The starting design was an antibody Fv modelled against a DUF424 family protein from Thermoprotei, which it held almost entirely through VH. Complex structures and their effects on binding were all computed, not measured.

Target: MTNPLRCYYYPNIALSSTCIVVEERWCYVKVHRKGRDVLVAVCDEALLGREIQAGDLRLRVKEEFYGGVRVRVSEIASYLEEATIVNALGNDVVSELAKLIEVVMDAAVDIGGVLHVQLLLR

Starting design: VH: QVQLRESGPGLVKPSQTLSLTCTVSGDPKSLFKHYLNWIRQRPGRGLEWIGYIFFDEFTAYNPSLRSRIAISLETAKNQLSLRLSSVSAADTAIYYCARQPMPYRRRKGKKGFDFWGQGTLVTVSS VL: DIQMTQSPSSLSASVGDRVTITCRASHNNSNLLNWYQQKPGKAPKLLIYATSNLQSGVPSRFSGSGSRTDFTLTISSLQPEDFAAYYCQQSFGGIYTFGQGTRLEIK

The predicted pose of the binder on its target:
Amino acid sequence: MTNPLRCYYYPNIALSSTCIVVEERWCYVKVHRKGRDVLVAVCDEALLGREIQAGDLRLRVKEEFYGGVRVRVSEIASYLEEATIVNALGNDVVSELAKLIEVVMDAAVDIGGVLHVQLLLR
Amino acid sequence: QVQLRESGPGLVKPSQTLSLTCTVSGDPKSLFKHYLNWIRQRPGRGLEWIGYIFFDEFTAYNPSLRSRIAISLETAKNQLSLRLSSVSAADTAIYYCARQPMPYRRRKGKKGFDFWGQGTLVTVSS
Amino acid sequence: DIQMTQSPSSLSASVGDRVTITCRASHNNSNLLNWYQQKPGKAPKLLIYATSNLQSGVPSRFSGSGSRTDFTLTISSLQPEDFAAYYCQQSFGGIYTFGQGTRLEIK
């Protein structure tokens, strides 16, 4: 399945109806609730079901943990409103999270070119 | 109060697989908020980190032992497991499990191992 | 991974002494350096995390300092209960390493 494409018109392109195509990035978001804890597990779409390994670091990207609803990476922020814990896997979702939380890149672990971060939010 | 307790056989023969469990009791919600670690200490030696696992089954292993380690988590039983294959006398040690808190969004730096089990001695002998 | 070298391997001191133990990392570890105390027959106890943060319940005579590759644990006035083994431990990059330990003995 390919990402749906969006067409945007730039206002500064005079006398032209030029469409600039922007590729949407997708992820899976699953919410885990236990008592007062709300863990938001989010991973890049392409990673679900894969095994990520770099030498001594290993993660199997299980559907039971990450396999939730498919959303745009840009929509992750809304899920963090209720979250007490975030677990993010993949360079697109971690980069988006880093725009929202300053320490993300310092706390991330690199698993063979794939970033993984886990943080307590509140 | 959170408690960690290691259990397993006290004696293992050379070339066999050492299997240990660590049971986390008290506050089982800690599985969402903590990494669970295995550490060992050979007689007269210092501490040696073996590996950790988190609730999402992310694992990290000591490079010198990696080919022989398998760490797993059975969340329904709040049990951490260690399997160490092809053991020799060099694997005789006290084995500890320990808990490590996850960092907060506003704090720099990882926490250390704040709660430890009492340890269990495993002897590898014919 | 990051190698940790602890100095000295053992040291003798008297009650009331100021004691320092050093730990050197082979690479900059972003100050992700912890200190543990271990008494005979007991599990280790966390003293200091992230270079300089005192763990709850640890006496204020313990302090940690350092940066990049060089780290120090200081006991400002040694007490009888402080005779133990001490270990540094780094946690940068997801792979952890302990120093080889320092045994602190009564003089």

Numbering is sequential along each chain; binder residues are marked VH or VL, and unmarked residues belong to the target. CDR-H1 lay against the region from His32 to Leu39, CDR-H2 paired backbone to backbone with Asp56 and Arg58, and CDR-H3 did likewise with Leu120. VL Ile95 rested on Leu57.

The first variant, VH Ala60Tyr, replaced a CDR-H2 residue that only grazed Asp56 and Leu57. It was predicted to bind about as well as the starting design. The tyrosine packed against Leu57, Ile111 and His116 and hydrogen-bonded to His116, but the pose shifted and VH Phe32 lost contacts, perhaps cancelling the gain. The mutation was not kept.

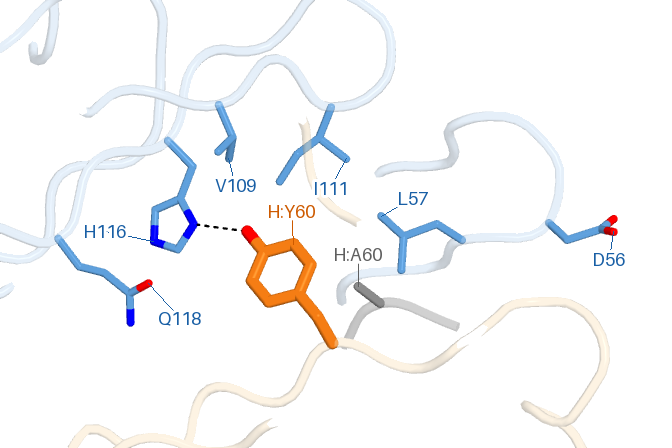
VH Ala60Tyr near Leu57, Ile111 and His116, with the old side chain gray, the new one orange and target residues blue. Throughout, dashed lines are the polar contacts of just the one model drawn; the discussion ignores those that don't recur across predictions.

VH Thr59Tyr altered a residue whose backbone paired with that of Arg58. The computed result was weaker binding. In a shifted pose, the tyrosine packed against and hydrogen-bonded to Lys62, but the backbone pairing was gone. Threonine favors extended strands and may have supported that pairing better.

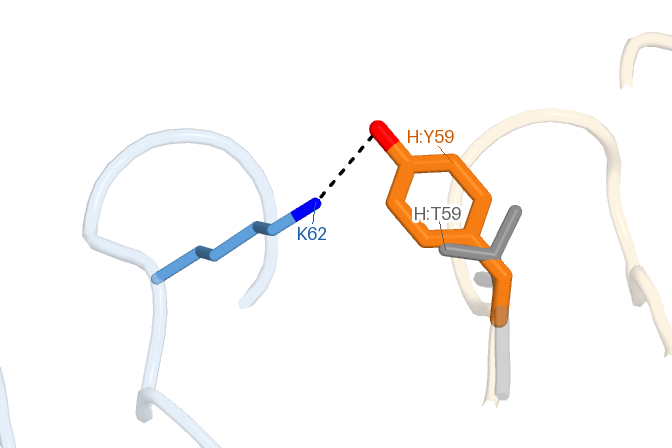
VH Thr59Tyr beside Lys62, with the old binder overlaid on the new pose.

VH Phe32Gly removed a CDR-H1 ring that lay against His32, Lys34, Leu39 and Ile85. The predicted outcome was a decline in binding. Glycine merely brushed Asp37 and Ile85, the binder moved, and CDR-H2 lost contacts with Phe65 and Tyr66. The ring probably both covered a nonpolar patch and steadied the pose.

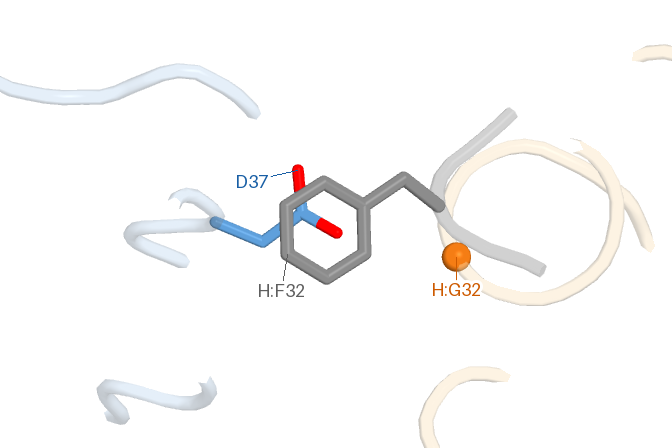
VH Phe32Gly near Asp37, with the old binder overlaid on the new pose.

VH Lys33Arg changed the neighboring residue, which formed a salt bridge with Asp37 and packed on Leu120. All told, this variant was expected to bind more strongly. Arginine preserved both contacts and added a hydrogen bond to the backbone of Arg122, probably because its broad guanidinium group can serve several partners at once. It became the running best.

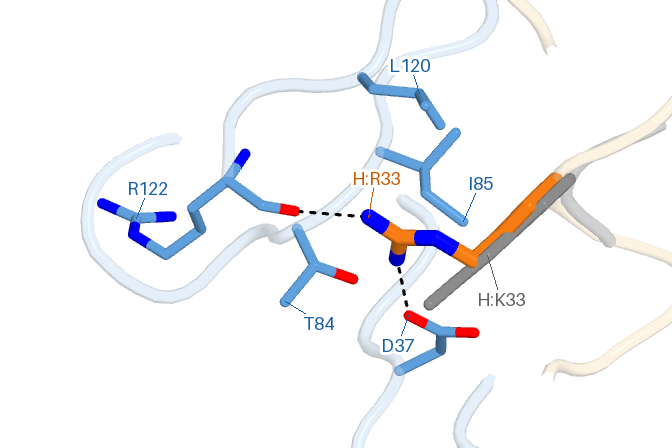
VH Lys33Arg among Asp37, Leu120 and Arg122.

VH Asp56Tyr replaced a CDR-H2 residue that touched Phe65 and hydrogen-bonded to Tyr66, Asn87 and His116. With this mutation, modelled binding weakened sharply. The tyrosine found no stable contact, and the pose changed. A bulky ring presumably could not stand in for a compact carboxylate within that polar cluster.

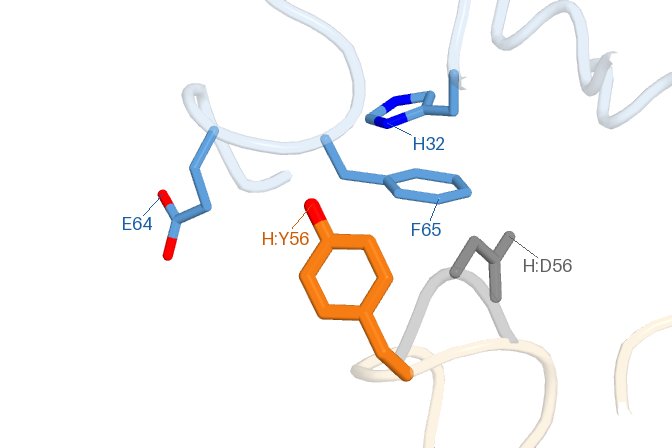
VH Asp56Tyr near His32, Glu64 and Phe65, with the old binder overlaid on the new pose.

VH Pro103Tyr, in CDR-H3, changed a residue that packed on Leu119 and paired with the backbone of Leu120. The variant was predicted to bind about as tightly as the running best. Tyrosine retained those contacts and also reached Val103, Asp106 and Ala107 on a helix, while VH Phe32 lost His32. There seemed to be room for a ring but little reward, and proline stayed.

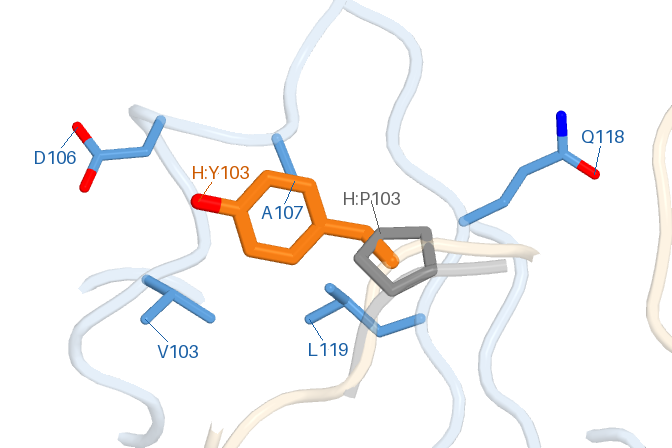
VH Pro103Tyr beside Val103, Asp106, Ala107 and Leu119.

VH Asp56Lys reversed the charge of the residue bonded to Tyr66, Asn87 and His116. Binding was computed to be far weaker. Like tyrosine, lysine made no lasting contact, and the binder shifted. Together, these substitutions suggested that the site needs a short hydrogen-bond acceptor.

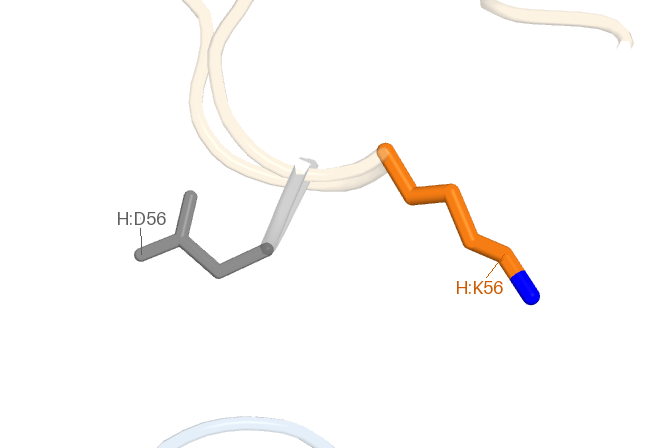
VH Asp56Lys, with the old binder overlaid on the new pose and no target residue close enough to draw.

VH Phe32Gly was tried again, now alongside VH Arg33, removing the ring from His32, Lys34, Leu39 and Ile85. The predicted outcome was a steep decline. Glycine made only glancing contact with Ile85, and VH Glu57 stopped packing on Lys62. The pose held this time, which suggested that the ring's packing mattered in itself.

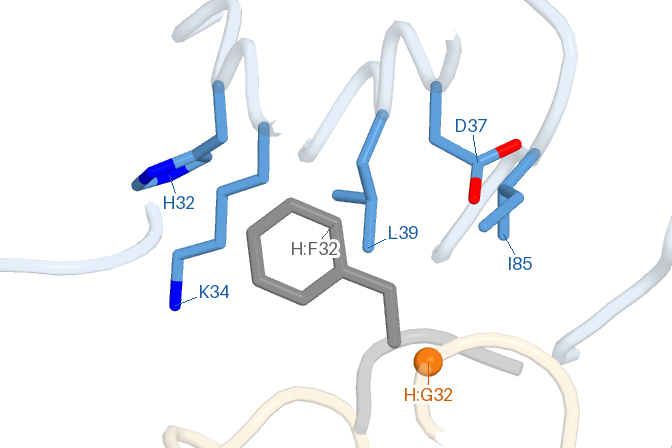
VH Phe32Gly against His32, Lys34, Leu39 and Ile85.

VH Tyr61Asp altered a CDR-H2 residue whose backbone hydrogen-bonded to that of the target's Asp56. Overall, the variant was expected to bind much more weakly. The new aspartate had no consistent contact, and packing by VH Phe32 and VH Asp56 was also disturbed. Repulsion from the target's aspartate, or loss of the ring's support for the loop, may have undone the pairing.

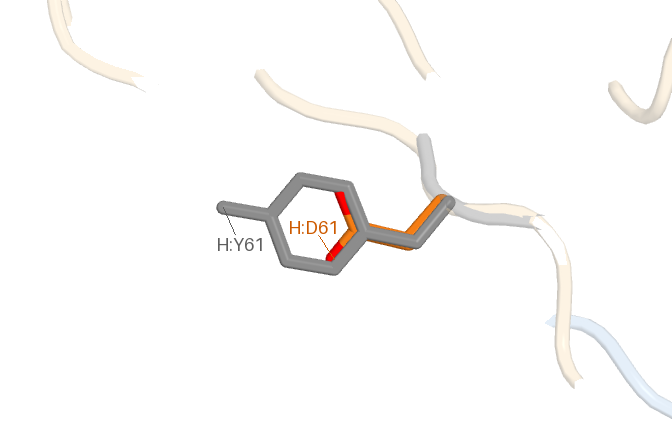
VH Tyr61Asp, with the old binder overlaid on the new pose and no target residue close enough to draw.

VH Arg105Lys changed a CDR-H3 residue that packed on Ile101 and Leu121 and paired with the backbone of Leu120. When it was applied, modelled binding stayed about the same. Lysine lost Ile101 but held the other contacts, so the backbone bond and packing on Leu121 probably mattered more. Arginine was retained.

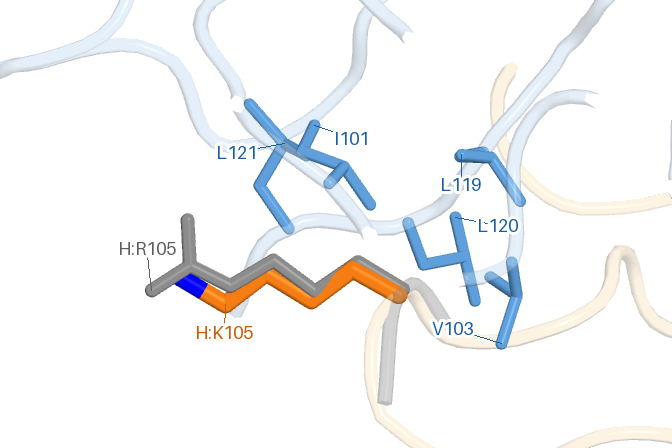
VH Arg105Lys near Ile101, Leu120 and Leu121.

VH Lys29Asn replaced a CDR-H1 residue with no steady hold on the target. The variant was predicted to bind more tightly than the running best. Asparagine hydrogen-bonded to the backbone of Lys34 and to Asp37, against which it also packed. Its short amide apparently suited this turn in the target, and the mutation was carried forward.

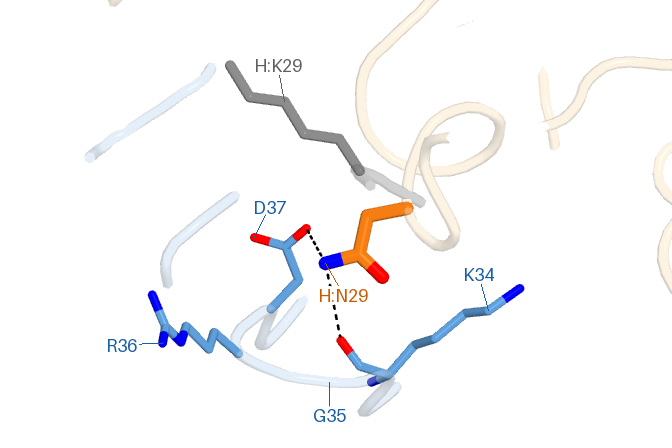
VH Lys29Asn beside the stretch from Lys34 to Asp37.

VH Met102Leu changed a CDR-H3 residue lying against Gln118 and Leu120. The computed result was tighter binding. Leucine touched the same residues, and VH Tyr35 lost its packing on Gln118, so the contacts did not explain the gain. A less flexible, branched side chain may simply have fitted better. This variant became the running best.

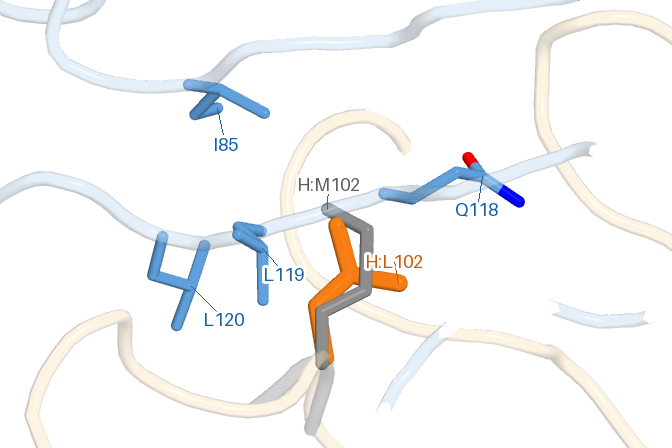
VH Met102Leu near Ile85, Gln118 and Leu120.

VH Arg33Tyr replaced the arginine that formed a salt bridge with Asp37, bonded to the backbone of Arg122 and packed on Asp37 and Leu120. The predicted outcome was a decline in binding. Tyrosine hydrogen-bonded to Asp37 and added packing on Ile85, but gave up the salt bridge and the Arg122 bond, while VH Asn29 lost its bond to Lys34. The extra packing seemed a poor exchange, and arginine stayed.

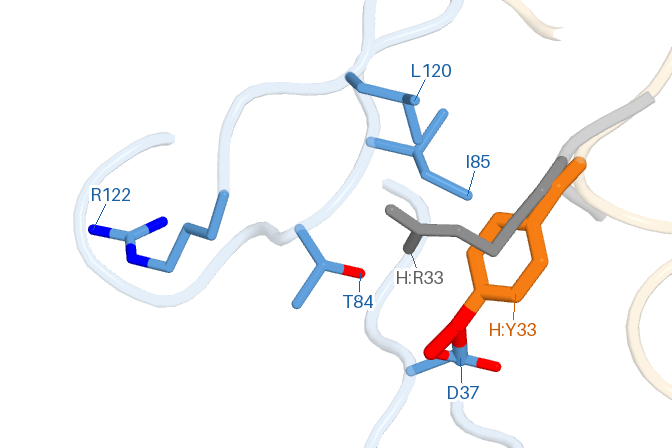
VH Arg33Tyr among Asp37, Ile85, Leu120 and Arg122.

VH Asn29Arg replaced the amide that packed against and hydrogen-bonded to Lys34 and Asp37. On balance, the variant was expected to bind about as well as the running best. Arginine formed a salt bridge with Asp37, but sat near the like-charged Arg36, and the hydrogen bonds from CDR-H1 to Lys34 disappeared. These effects may have offset each other, and asparagine was kept.

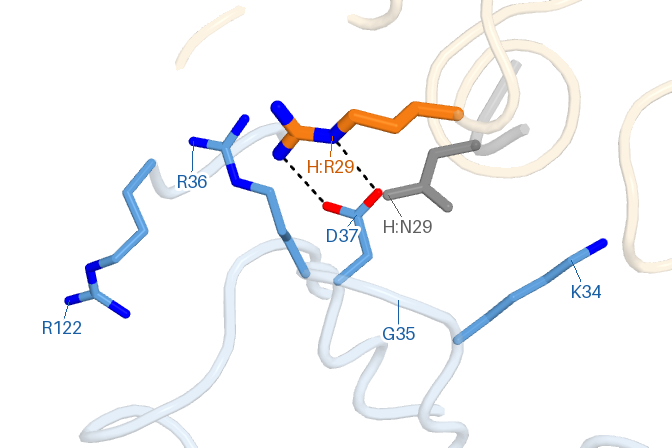
VH Asn29Arg near Lys34, Arg36 and Asp37.

The best design overall was VH Lys29Asn + Lys33Arg + Met102Leu, predicted to bind far better than the start, with a confidently modelled interface.

Final design: VH: QVQLRESGPGLVKPSQTLSLTCTVSGDPNSLFRHYLNWIRQRPGRGLEWIGYIFFDEFTAYNPSLRSRIAISLETAKNQLSLRLSSVSAADTAIYYCARQPLPYRRRKGKKGFDFWGQGTLVTVSS VL: DIQMTQSPSSLSASVGDRVTITCRASHNNSNLLNWYQQKPGKAPKLLIYATSNLQSGVPSRFSGSGSRTDFTLTISSLQPEDFAAYYCQQSFGGIYTFGQGTRLEIK

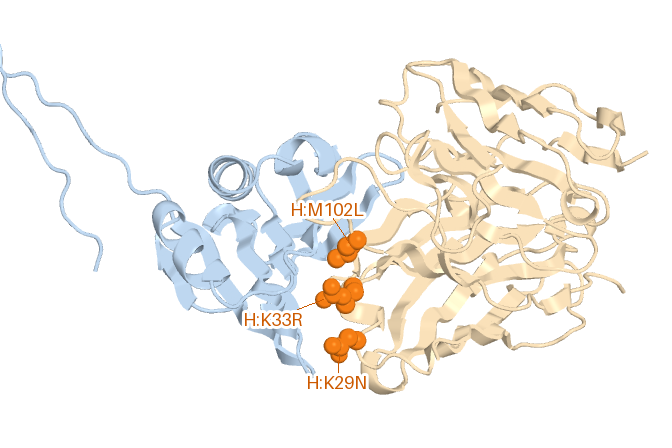
The final complex, with the target pale blue, the binder pale orange and side chains differing from the start as orange spheres.

Against this target, the predictions favored a large nonpolar ring at VH 32 over Leu39 and Ile85, and aspartate at VH 56 for Tyr66, Asn87 and His116. Around Asp37, they favored arginine at VH 33 and a side chain at VH 29 that actually engaged the carboxylate, whether asparagine or arginine. Leucine was preferred to methionine at VH 102, against Gln118 and Leu120. Backbone pairing also appeared to carry the interface, through VH Thr59 and VH Tyr61 in CDR-H2 and through VH 103 and VH 105, which each tolerated the substitution tried.

The predictions argued against glycine at VH 32, tyrosine or lysine at VH 56, aspartate at VH 61, and tyrosine at VH 33 or VH 59. Tyrosine at VH 60 or VH 103 added contacts without a predicted benefit, so filling space counted for less than preserving the existing anchors.